# Side-chain swaps in a minibinder against 2-ODD-C23.2

The target is homoarginine-6-hydroxylase 2-ODD-C23.2 from Arabidopsis thaliana.

Target sequence: MVIYHRKVVFTYVRAKRFYHFLNIEMVTDFKSLLPVIDISPLLAKCDDFDMAEDAGVVEVVGKLDRACRDVGFFYVIGHGISDDLINKVKEMTHQFFELPYEEKLKIKITPTAGYRGYQRIGVNFTSGKQDMHEAIDCYREFKQGKHGDIGKVLEGPNQWPGNPQEYKDLMEKYIKLCTDLSRNILRGISLALGGSPYEFEGKMLRDPFWVMRIIGYPGVNQENVIGCGAHTDYGLLTLINQDDDKTALQVKNVDGDWIPAIPIPGSFICNIGDMLTILSNGVYQSTLHKVINNSPKYRVCVAFFYETNFEAEVEPLDIFKEKHPRKETSQVAKRVVYGQHLINKVLTTFANLVENS

Starting binder sequence: DERVKRLIEWAEELLKEAEELIKNGDLEEAIKAAEWLLLEVKYLIFLARMLMEQGDLEAARRLLQLATELINLAQEIVDLALKLNPDSEEAKRLLEEVKKLIDRLEQLLEEIKN

Co-folded model of the target and the binder:
């Protein structure tokens, strides 16, 4: 049973290529693969008041629970976002990054632009090591004054490329769909933790901030170029839309091994972040991951980060403290103000960009 | 029990906020508040069902009465939005949701009587 299941579970995309060559039974180490979760049963019922009792939802919730307790990364299929839109996002991003450097600089990240905009290759560092990527940083837009003096730093519109001409409209549609998808996945995760569907939609969570990083990784002719150093994500949930034909994302599993996140066409890669770890009272742990580039081809990755409300003071939710009590030796999570942390990170990152330019 | 108290406080704050948004003519923001009112209704219904299973019918009735107030306000916002913009897809979606929640609420209130 287990050996048979492992042979079936290695991705059918890679299986197609290898079945023709090998005509042999291949043993794939199952702990070296990320789970693939069809969330369509969850999405069909996520707006129903009795979704928790639906057999299809219960099955998806079980898969989410296992994935989040184990590696904290999974593929999402059956998400309802069209392949055409997913691919157009990447295609238009390729077109922008192919522009001359001076054209990309027209939307350069600056304090007067609210720390939104383009960053050139090589100015980002993670854990003291240079990241070989370029990027566009985007944040949720908000009305002037909404988040007080702290939020003033990020006021203003995102700097969208004017070339390709339809980039802004495409990305704003995509962001809304990713926001809705993330919320619905979090309803499944809330159920997986033993709460109501809505535990991540309480007062401090129901008007979420979001961050988007639109990332280009230059092609390389050498091995093991760091595209993005090892880190965990800060928010609740991340949706990754990446090019299908290169494996560069690596994820650290519970045994401490780095495993590849092989792209599956039409899927999102989804992972949990630090705020979800806190809110779940430590039941789900955010996962170290990195990007290591070995390909001569340019690679695009669009990462959408679903966060808390800007003003959220993040601490374990009472229901999860009750259902998943921590041992006495566990550190009590320090109360974290999300917006303050975000602004501190934004200012520190920008200061480093200036220093390394 | 403490969660129920906080939930009621949040619902009352949201009700006041939504009423003020309507008075000030902030229709787009009022529609957003209607979405949050209906979310709160779903949460109240979930908790009321748990209380009914535990036999605490008086607490369940109080939650369902609060949910009725929230539904009525959300319906007012949605009806106004559709009057002002009949093609609003968000208001149409909210109207359908209101109808489903009213039906569920009536079902639960009838179950308490029996």
């Amino acid at each position: 049973m287990v050996i048979y299941h492992r042979k079936v579970v290695f991705t059918y995309v890679r299986a197609k290529r290898f079945y023709h060559f090998l005509n042999i039974e291949m043993v794939t180490d199952f702990k070296s693969l990320l789970p693939v979760i069809d969330i369509s049963p969850l999405l069909a019922k996520c707006d129903d008041f009795d979704m928790a009792e639906d057999a299809g939802v219960v099955e998806v919730v079980g898969k989410l629970d296992r994935a989040c307790r184990d590696v904290g990364f999974f593929y999402v299929i059956g998400h309802g976002i069209s392949d055409d839109l997913i691919n157009k996002v990447k295609e238009m991003t390729h077109q922008f990054f192919e522009l001359p450097y001076e054209e990309k600089l027209k939307i350069k990240i600056t304090p007067t632009a609210g720390y939104r905009g383009y960053q050139r290759i090589g100015v980002n560092f993670t854990s003291g090591k240079q990241d070989m990527h370029e990027a566009i940083d985007c944040y949720r837009e908000f009305k002037q004054g909404k988040h007080g003096d702290i939020g003033k730093v990020l006021e203003g519109p995102n700097q969208w490329p004017g070339n390709p001409q339809e980039y802004k409209d495409l990305m704003e549609k995509y962001i809304k769909l990713c926001t809705d998808l993330s919320r619905n996945i979090l309803r499944g995760i809330s159920l997986a933790l033993g709460g109501s569907p809505y535990e991540f939609e309480g007062k401090m969570l129901r008007d979420p901030f979001w961050v988007m990083r639109i990332i280009g990784y230059p092609g390389v002719n050498q091995e093991n170029v760091i595209g993005c150093g090892a880190h965990t994500d800060y928010g609740l949930l991340t949706l990754i839309n990446q090019d299908d034909d290169k494996t560069a994302l690596q994820v650290k599993n519970v045994d401490g091994d780095w495993i590849p996140a092989i792209p599956i066409p039409g899927s999102f890669i989804c992972n949990i972040g630090d705020m979800l770890t806190i809110l779940s009272n430590g039941v789900y742990q955010s996962t170290l991951h990195k990007v290591i580039n070995n390909s001569p081809k340019y690679r695009v990755c669009v990462a959408f980060f679903y966060e808390t409300n800007f003003e959220a003071e993040v601490e374990p939710l009472d229901i999860f403290k009750e259902k998943h009590p921590r041992k006495e030796t566990s550190q009590v999570a320090k109360r974290v103000v999300y917006g303050q942390h975000l602004i501190n990170k934004v200012l520190t990152t920008f200061a480093n960009l200036v220093e390394n330019s | 029990d403490e969660r129920v108290k906080r939930l009621i406080e949040w619902a009352e704050e949201l009700l006041k906020e939504a009423e003020e948004l309507i008075k000030n003519g902030d229709l787009e923001e009022a529609i957003k508040a209607a979405e949050w009112l209906l979310l709160e209704v779903k949460y109240l219904i979930f908790l009321a069902r748990m209380l009914m299973e535990q036999g605490d019918l008086e607490a369940a009735r109080r939650l369902l009465q609060l949910a009725t107030e929230l539904i009525n306000l959300a319906q007012e916002i949605v009806d106004l939005a559709l009057k002002l913009n009949p093609d609003s897809e968000e208001a149409k979606r909210l109207l359908e949701e209101v109808k489903k929640l009213i039906d569920r609420l009536e079902q639960l209130l009838e179950e308490i009587k029996n």

All structures and outcomes here are computed rather than measured, so real binding may differ.

1. W10F/E40M/L47A in the binder, compared with the starting design, produces far looser predicted binding. Binder W10 originally rests against target G202 and K203, while binder E40 and L47 have no stable partners. The variant cannot be placed on the target with confidence, so its contacts cannot tell us which swap is responsible. The starting design remains the reference, the best design so far, on which the next variant is built.

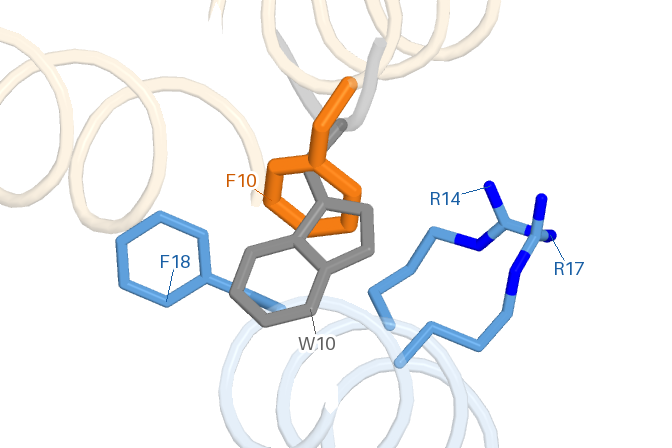
W10F, with the old binder overlaid on the new pose near target R14, R17 and F18, shows the old side chain in gray, the new one in orange and target residues in blue. Here and below, any dashes link polar atoms that lie close in one sampled model; only those that persist from model to model count as bonds in the text.

2. Think of F46L as a neutral swap for predicted binding. On binder helix 2, F46 lies against target S196 and P197, whereas leucine meets target F49 and Y198. Binder R3 gains a salt bridge to target E322, but binder Y43 loses its hydrogen bond to target E199. These and other shifts may roughly cancel, and the reference keeps F46.

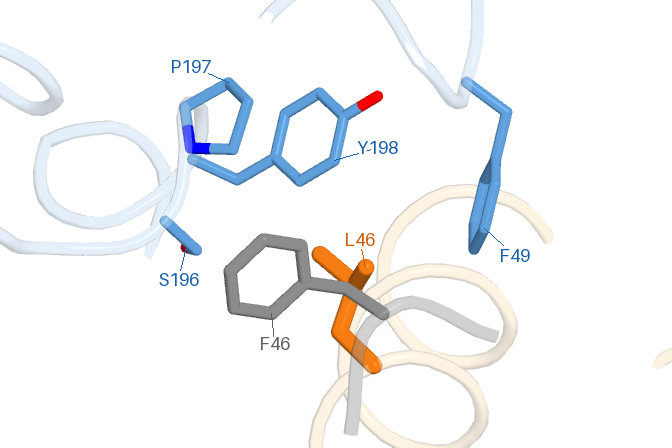
F46L is shown with target F49, S196, P197 and Y198.

3. W10E/E17D/L47A seems to enhance predicted affinity slightly. Replacing the tryptophan on binder helix 1 gives up its contact with target G202 and K203, and none of the new side chains engages the target steadily. Binder K32 also approaches the similarly charged target R140. The contacts do not explain the gain, though they suggest that the tryptophan is dispensable. This variant becomes the reference.

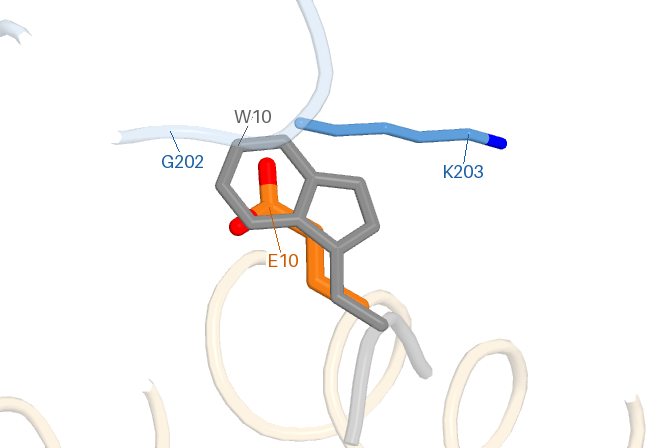
W10E is shown beside target G202 and K203.

4. R3I/K32Y/Y43N/R104W, compared with the reference, produces about equivalent modelled binding. Binder I3 keeps the contact with target I319, and binder Y32 replaces a like-charge encounter with hydrogen bonds to target R140 and D207. Binder W104 spreads over target D47, D48 and F49 but forfeits a salt bridge to D50. Meanwhile, the short binder N43 only grazes the surface where tyrosine pressed against target Y198 and hydrogen-bonded to E199. Gains plausibly offset losses, and no swap is kept.

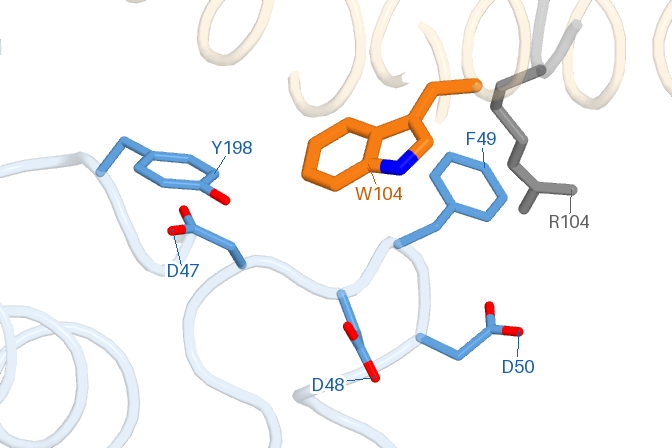
R104W is shown with target D47, D48, F49, D50 and Y198.

5. Think of E10R/D17E as neutral for computed binding. Binder position 10 has no lasting contact before or after. At binder position 17, glutamate reaches one carbon farther than aspartate and forms salt bridges with target K203 and R206. Exposed salt bridges often earn little because water competes for the charges, or the new arginine may offset a benefit. The reference is unchanged.

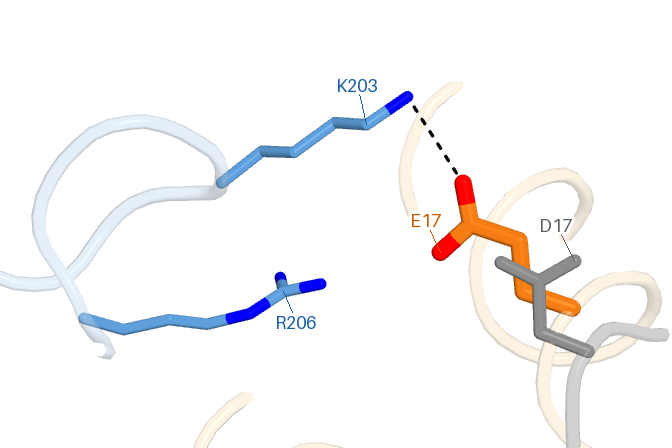
D17E is shown with target K203 and R206.

6. E10L/D17E/A47L seems to diminish predicted affinity slightly. Binder L10 now leans on target K203, binder E17 just brushes target R206, and binder L47, like the alanine before it, finds no steady partner. Binder D26 also gains a salt bridge to target K143. These added contacts do not account for the small decline, and the swaps are dropped.

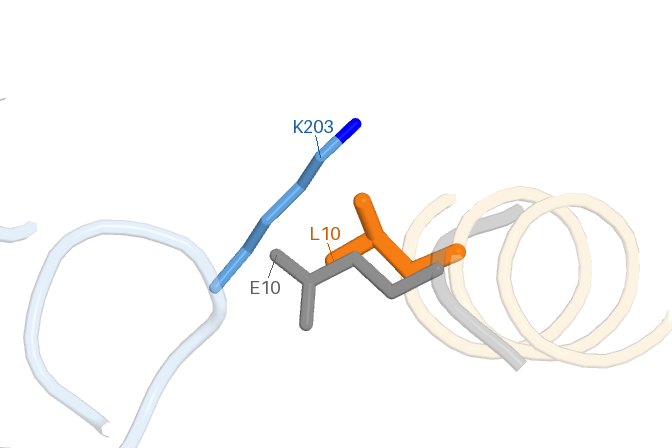
E10L is shown beside target K203.

7. E10F/D17E/A47L, set against the reference, produces slightly looser predicted binding. Binder F10 gains contact with target K203, while binder E17 and L47 make no stable contacts. As with leucine, covering this lysine with a hydrophobic side chain brings no evident reward, and the reference stands. Notice that binder F10 here and A47 in variant 3 both appear without a collapse, which points to E40M, or the combination, as the likely trouble in variant 1.

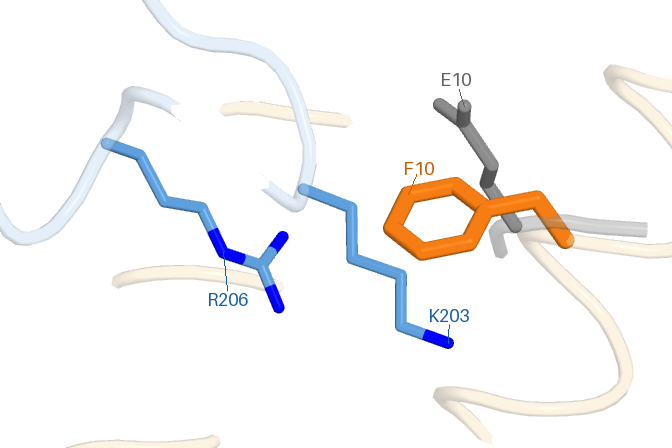
E10F is shown with target K203 and R206.

8. Think of E10A/D17E/A30L/A47E as a large upgrade to predicted binding. Binder E17 forms a salt bridge with target R206 that aspartate lacked, binder E13 settles against target K203, and binder D26 pairs with target K143. Binder positions 10 and 30 still have no steady contacts, and binder E47 sits near target E199, a nominally repulsive pairing. Better matching of acids to the target's basic residues may contribute, but D17E also appears in variants 5 to 7 without a gain. No single swap can take the credit, and all four enter the new reference.

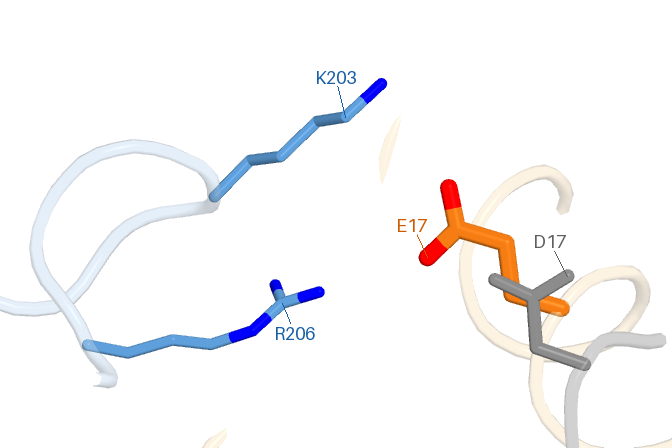
D17E in this variant is shown beside target K203 and R206.

9. R49K/R104M seems to leave modelled affinity intact. Binder R49 forms a salt bridge with target E53, whereas lysine loses it and only skims target F49. Binder M104 lies against that phenylalanine as the arginine did, and binder K42 now joins it. The ring may mainly need nonpolar surface, which either methionine or an arginine's stem can offer. Neither swap is carried forward.

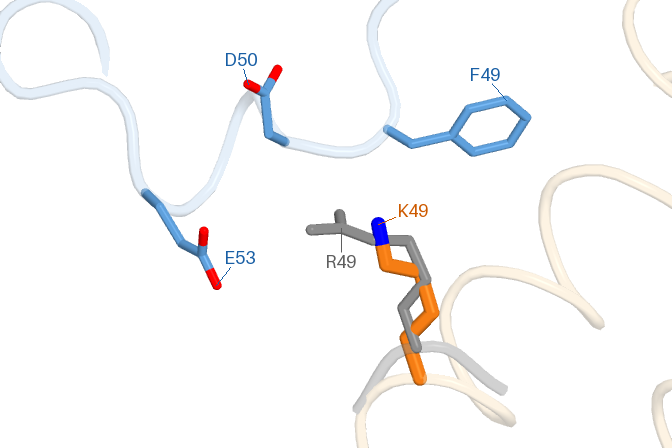
R49K is shown with target F49, D50 and E53.

10. I45F in the binder, compared with the reference, produces tighter predicted binding. As a lone swap it earns the credit, yet both isoleucine and phenylalanine make only glancing contact with target F49. The larger ring might fill space at the edge of the interface or steady binder helix 2, but the contacts do not reveal the cause. This variant becomes the reference.

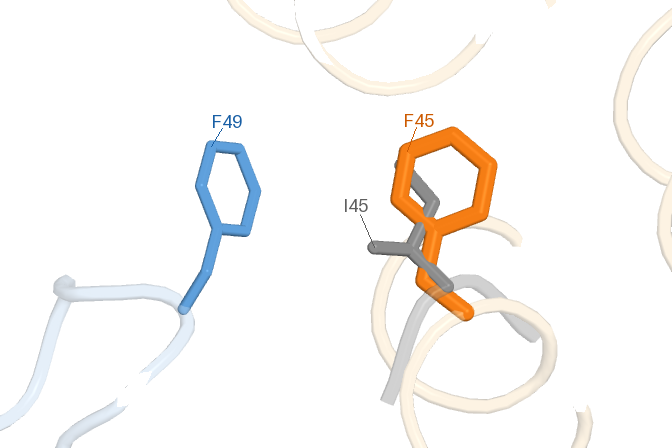
I45F is shown beside target F49.

11. Think of W36E as a large downgrade to predicted binding. Binder W36 lies across target R206 and D207 and hydrogen-bonds to the R206 backbone. Glutamate still touches that arginine, but has neither the broad ring nor its hydrogen-bond donor. The salt bridges from binder E17 and D26 to target R206 and K143 also vanish, and a new one from binder K32 to target D207 evidently cannot compensate. The tryptophan probably anchors this whole region, and the reference retains it.

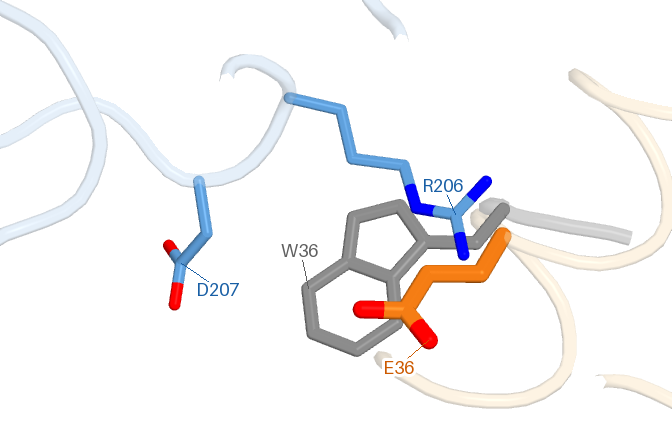
W36E is shown with target R206 and D207.

12. A10R/I22L seems to diminish computed affinity. Neither binder position contacts the target steadily, before or after. Elsewhere, binder Y43 loses its close fit against target Y198 and E199, binder F46 picks up target A52, and binder K32 comes near both target R140 and D207. The swaps may therefore act indirectly by shifting how the helices sit, although their effects cannot be separated. Both are discarded.

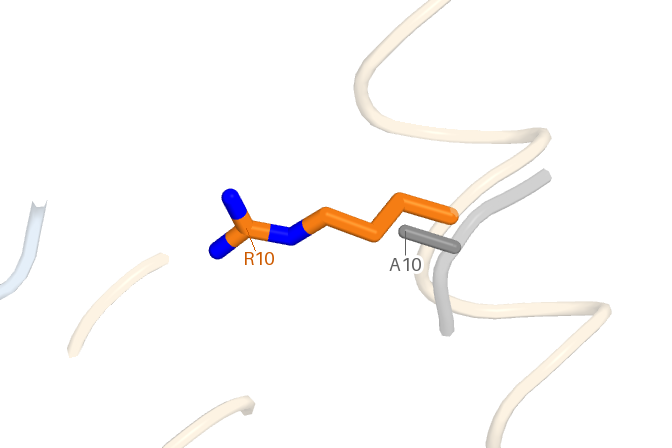
A10R is shown with no target residue close enough to be drawn.

13. A10L/F45I/E47L, compared with the reference, produces far looser modelled binding. Binder L10 gains contact with target K203, while binder E13 stops nestling against it and binder R6 loses its salt bridge to target E322. F45I undoes an earlier gain and loses the light touch on target F49. E47L removes the like-charge pairing with target E199 without rescuing the variant. Binder L30 is still present, so it seems insufficient by itself to sustain the gain of variant 8. The reference stays.

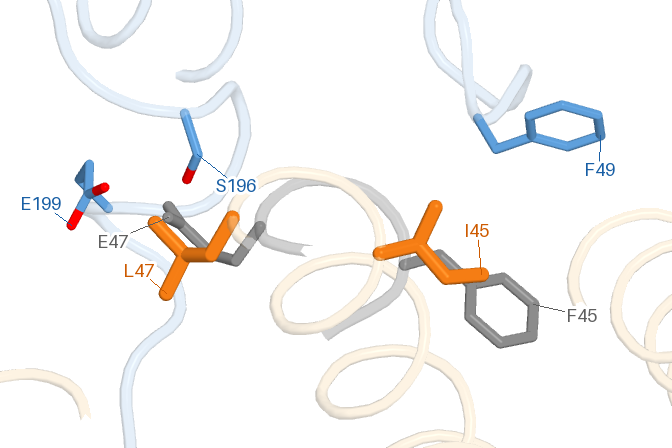
E47L and F45I are shown with target F49, S196 and E199.

14. Think of L14F/E47Y as neutral for expected binding. Binder F14 makes fuller contact with target R206 than leucine did. Binder Y47 rests on target S196 and turns the like-charge pairing with E199 into a hydrogen bond. However, binder R6 loses packing against target D318 and cedes target E322 to binder R3, while binder E13 loses packing against target K203. The local gains may be spent elsewhere, and neither swap is kept.

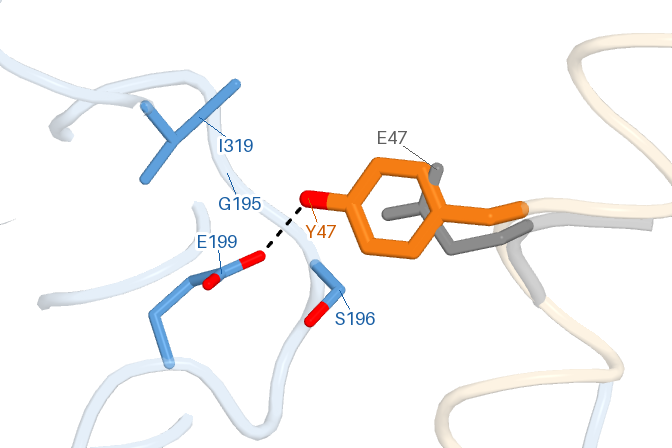
E47Y is shown with target G195, S196, E199 and I319.

The best design overall is variant 10, which differs from the start by W10A/A30L/I45F/L47E. It is predicted to bind far better than the starting design, with a confidently modelled interface.

Final binder sequence: DERVKRLIEAAEELLKEAEELIKNGDLEELIKAAEWLLLEVKYLFFEARMLMEQGDLEAARRLLQLATELINLAQEIVDLALKLNPDSEEAKRLLEEVKKLIDRLEQLLEEIKN

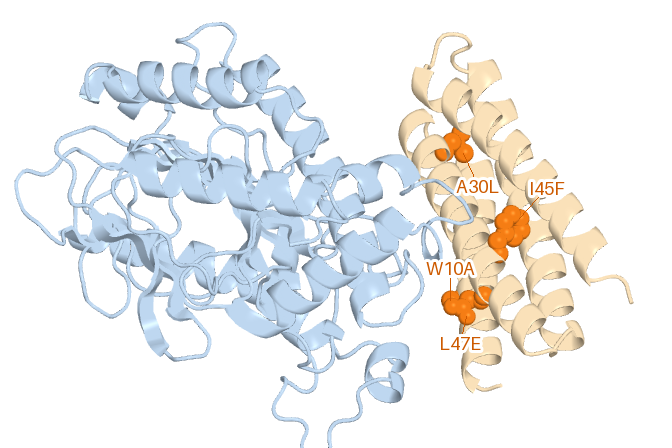
The whole final complex is shown with the target in pale blue, the binder in pale orange and the side chains that differ from the start as orange spheres.

The predictions favor a binder whose helix 2 lays aromatic and other bulky side chains along the target's loops. Binder W36 has the strongest support, offering both a broad ring and a hydrogen bond to the backbone of target R206. Binder L39, K42 and Y43 gather around target Y198, and binder F46 covers target S196 and P197, although leucine is tolerated at that position. Near target F49, phenylalanine is preferred to isoleucine at binder position 45, while binder L101 and a long side chain at 104 supply contact surface.

Around this core, the predictions favor complementary charges: binder E13, E17 and D26 face target K203, R206 and K143, and binder R3, R6 and R49 face target acids. The best design combines a small alanine at binder position 10 with L30 and E47, though their separate contributions are unknown. The predictions argue against replacing binder W36 with glutamate and, less certainly, against a bulky residue at binder position 10 or methionine at 40. An added salt bridge or a relieved like-charge pair does not reliably improve predicted binding, so judge each swap by what happens across the whole interface.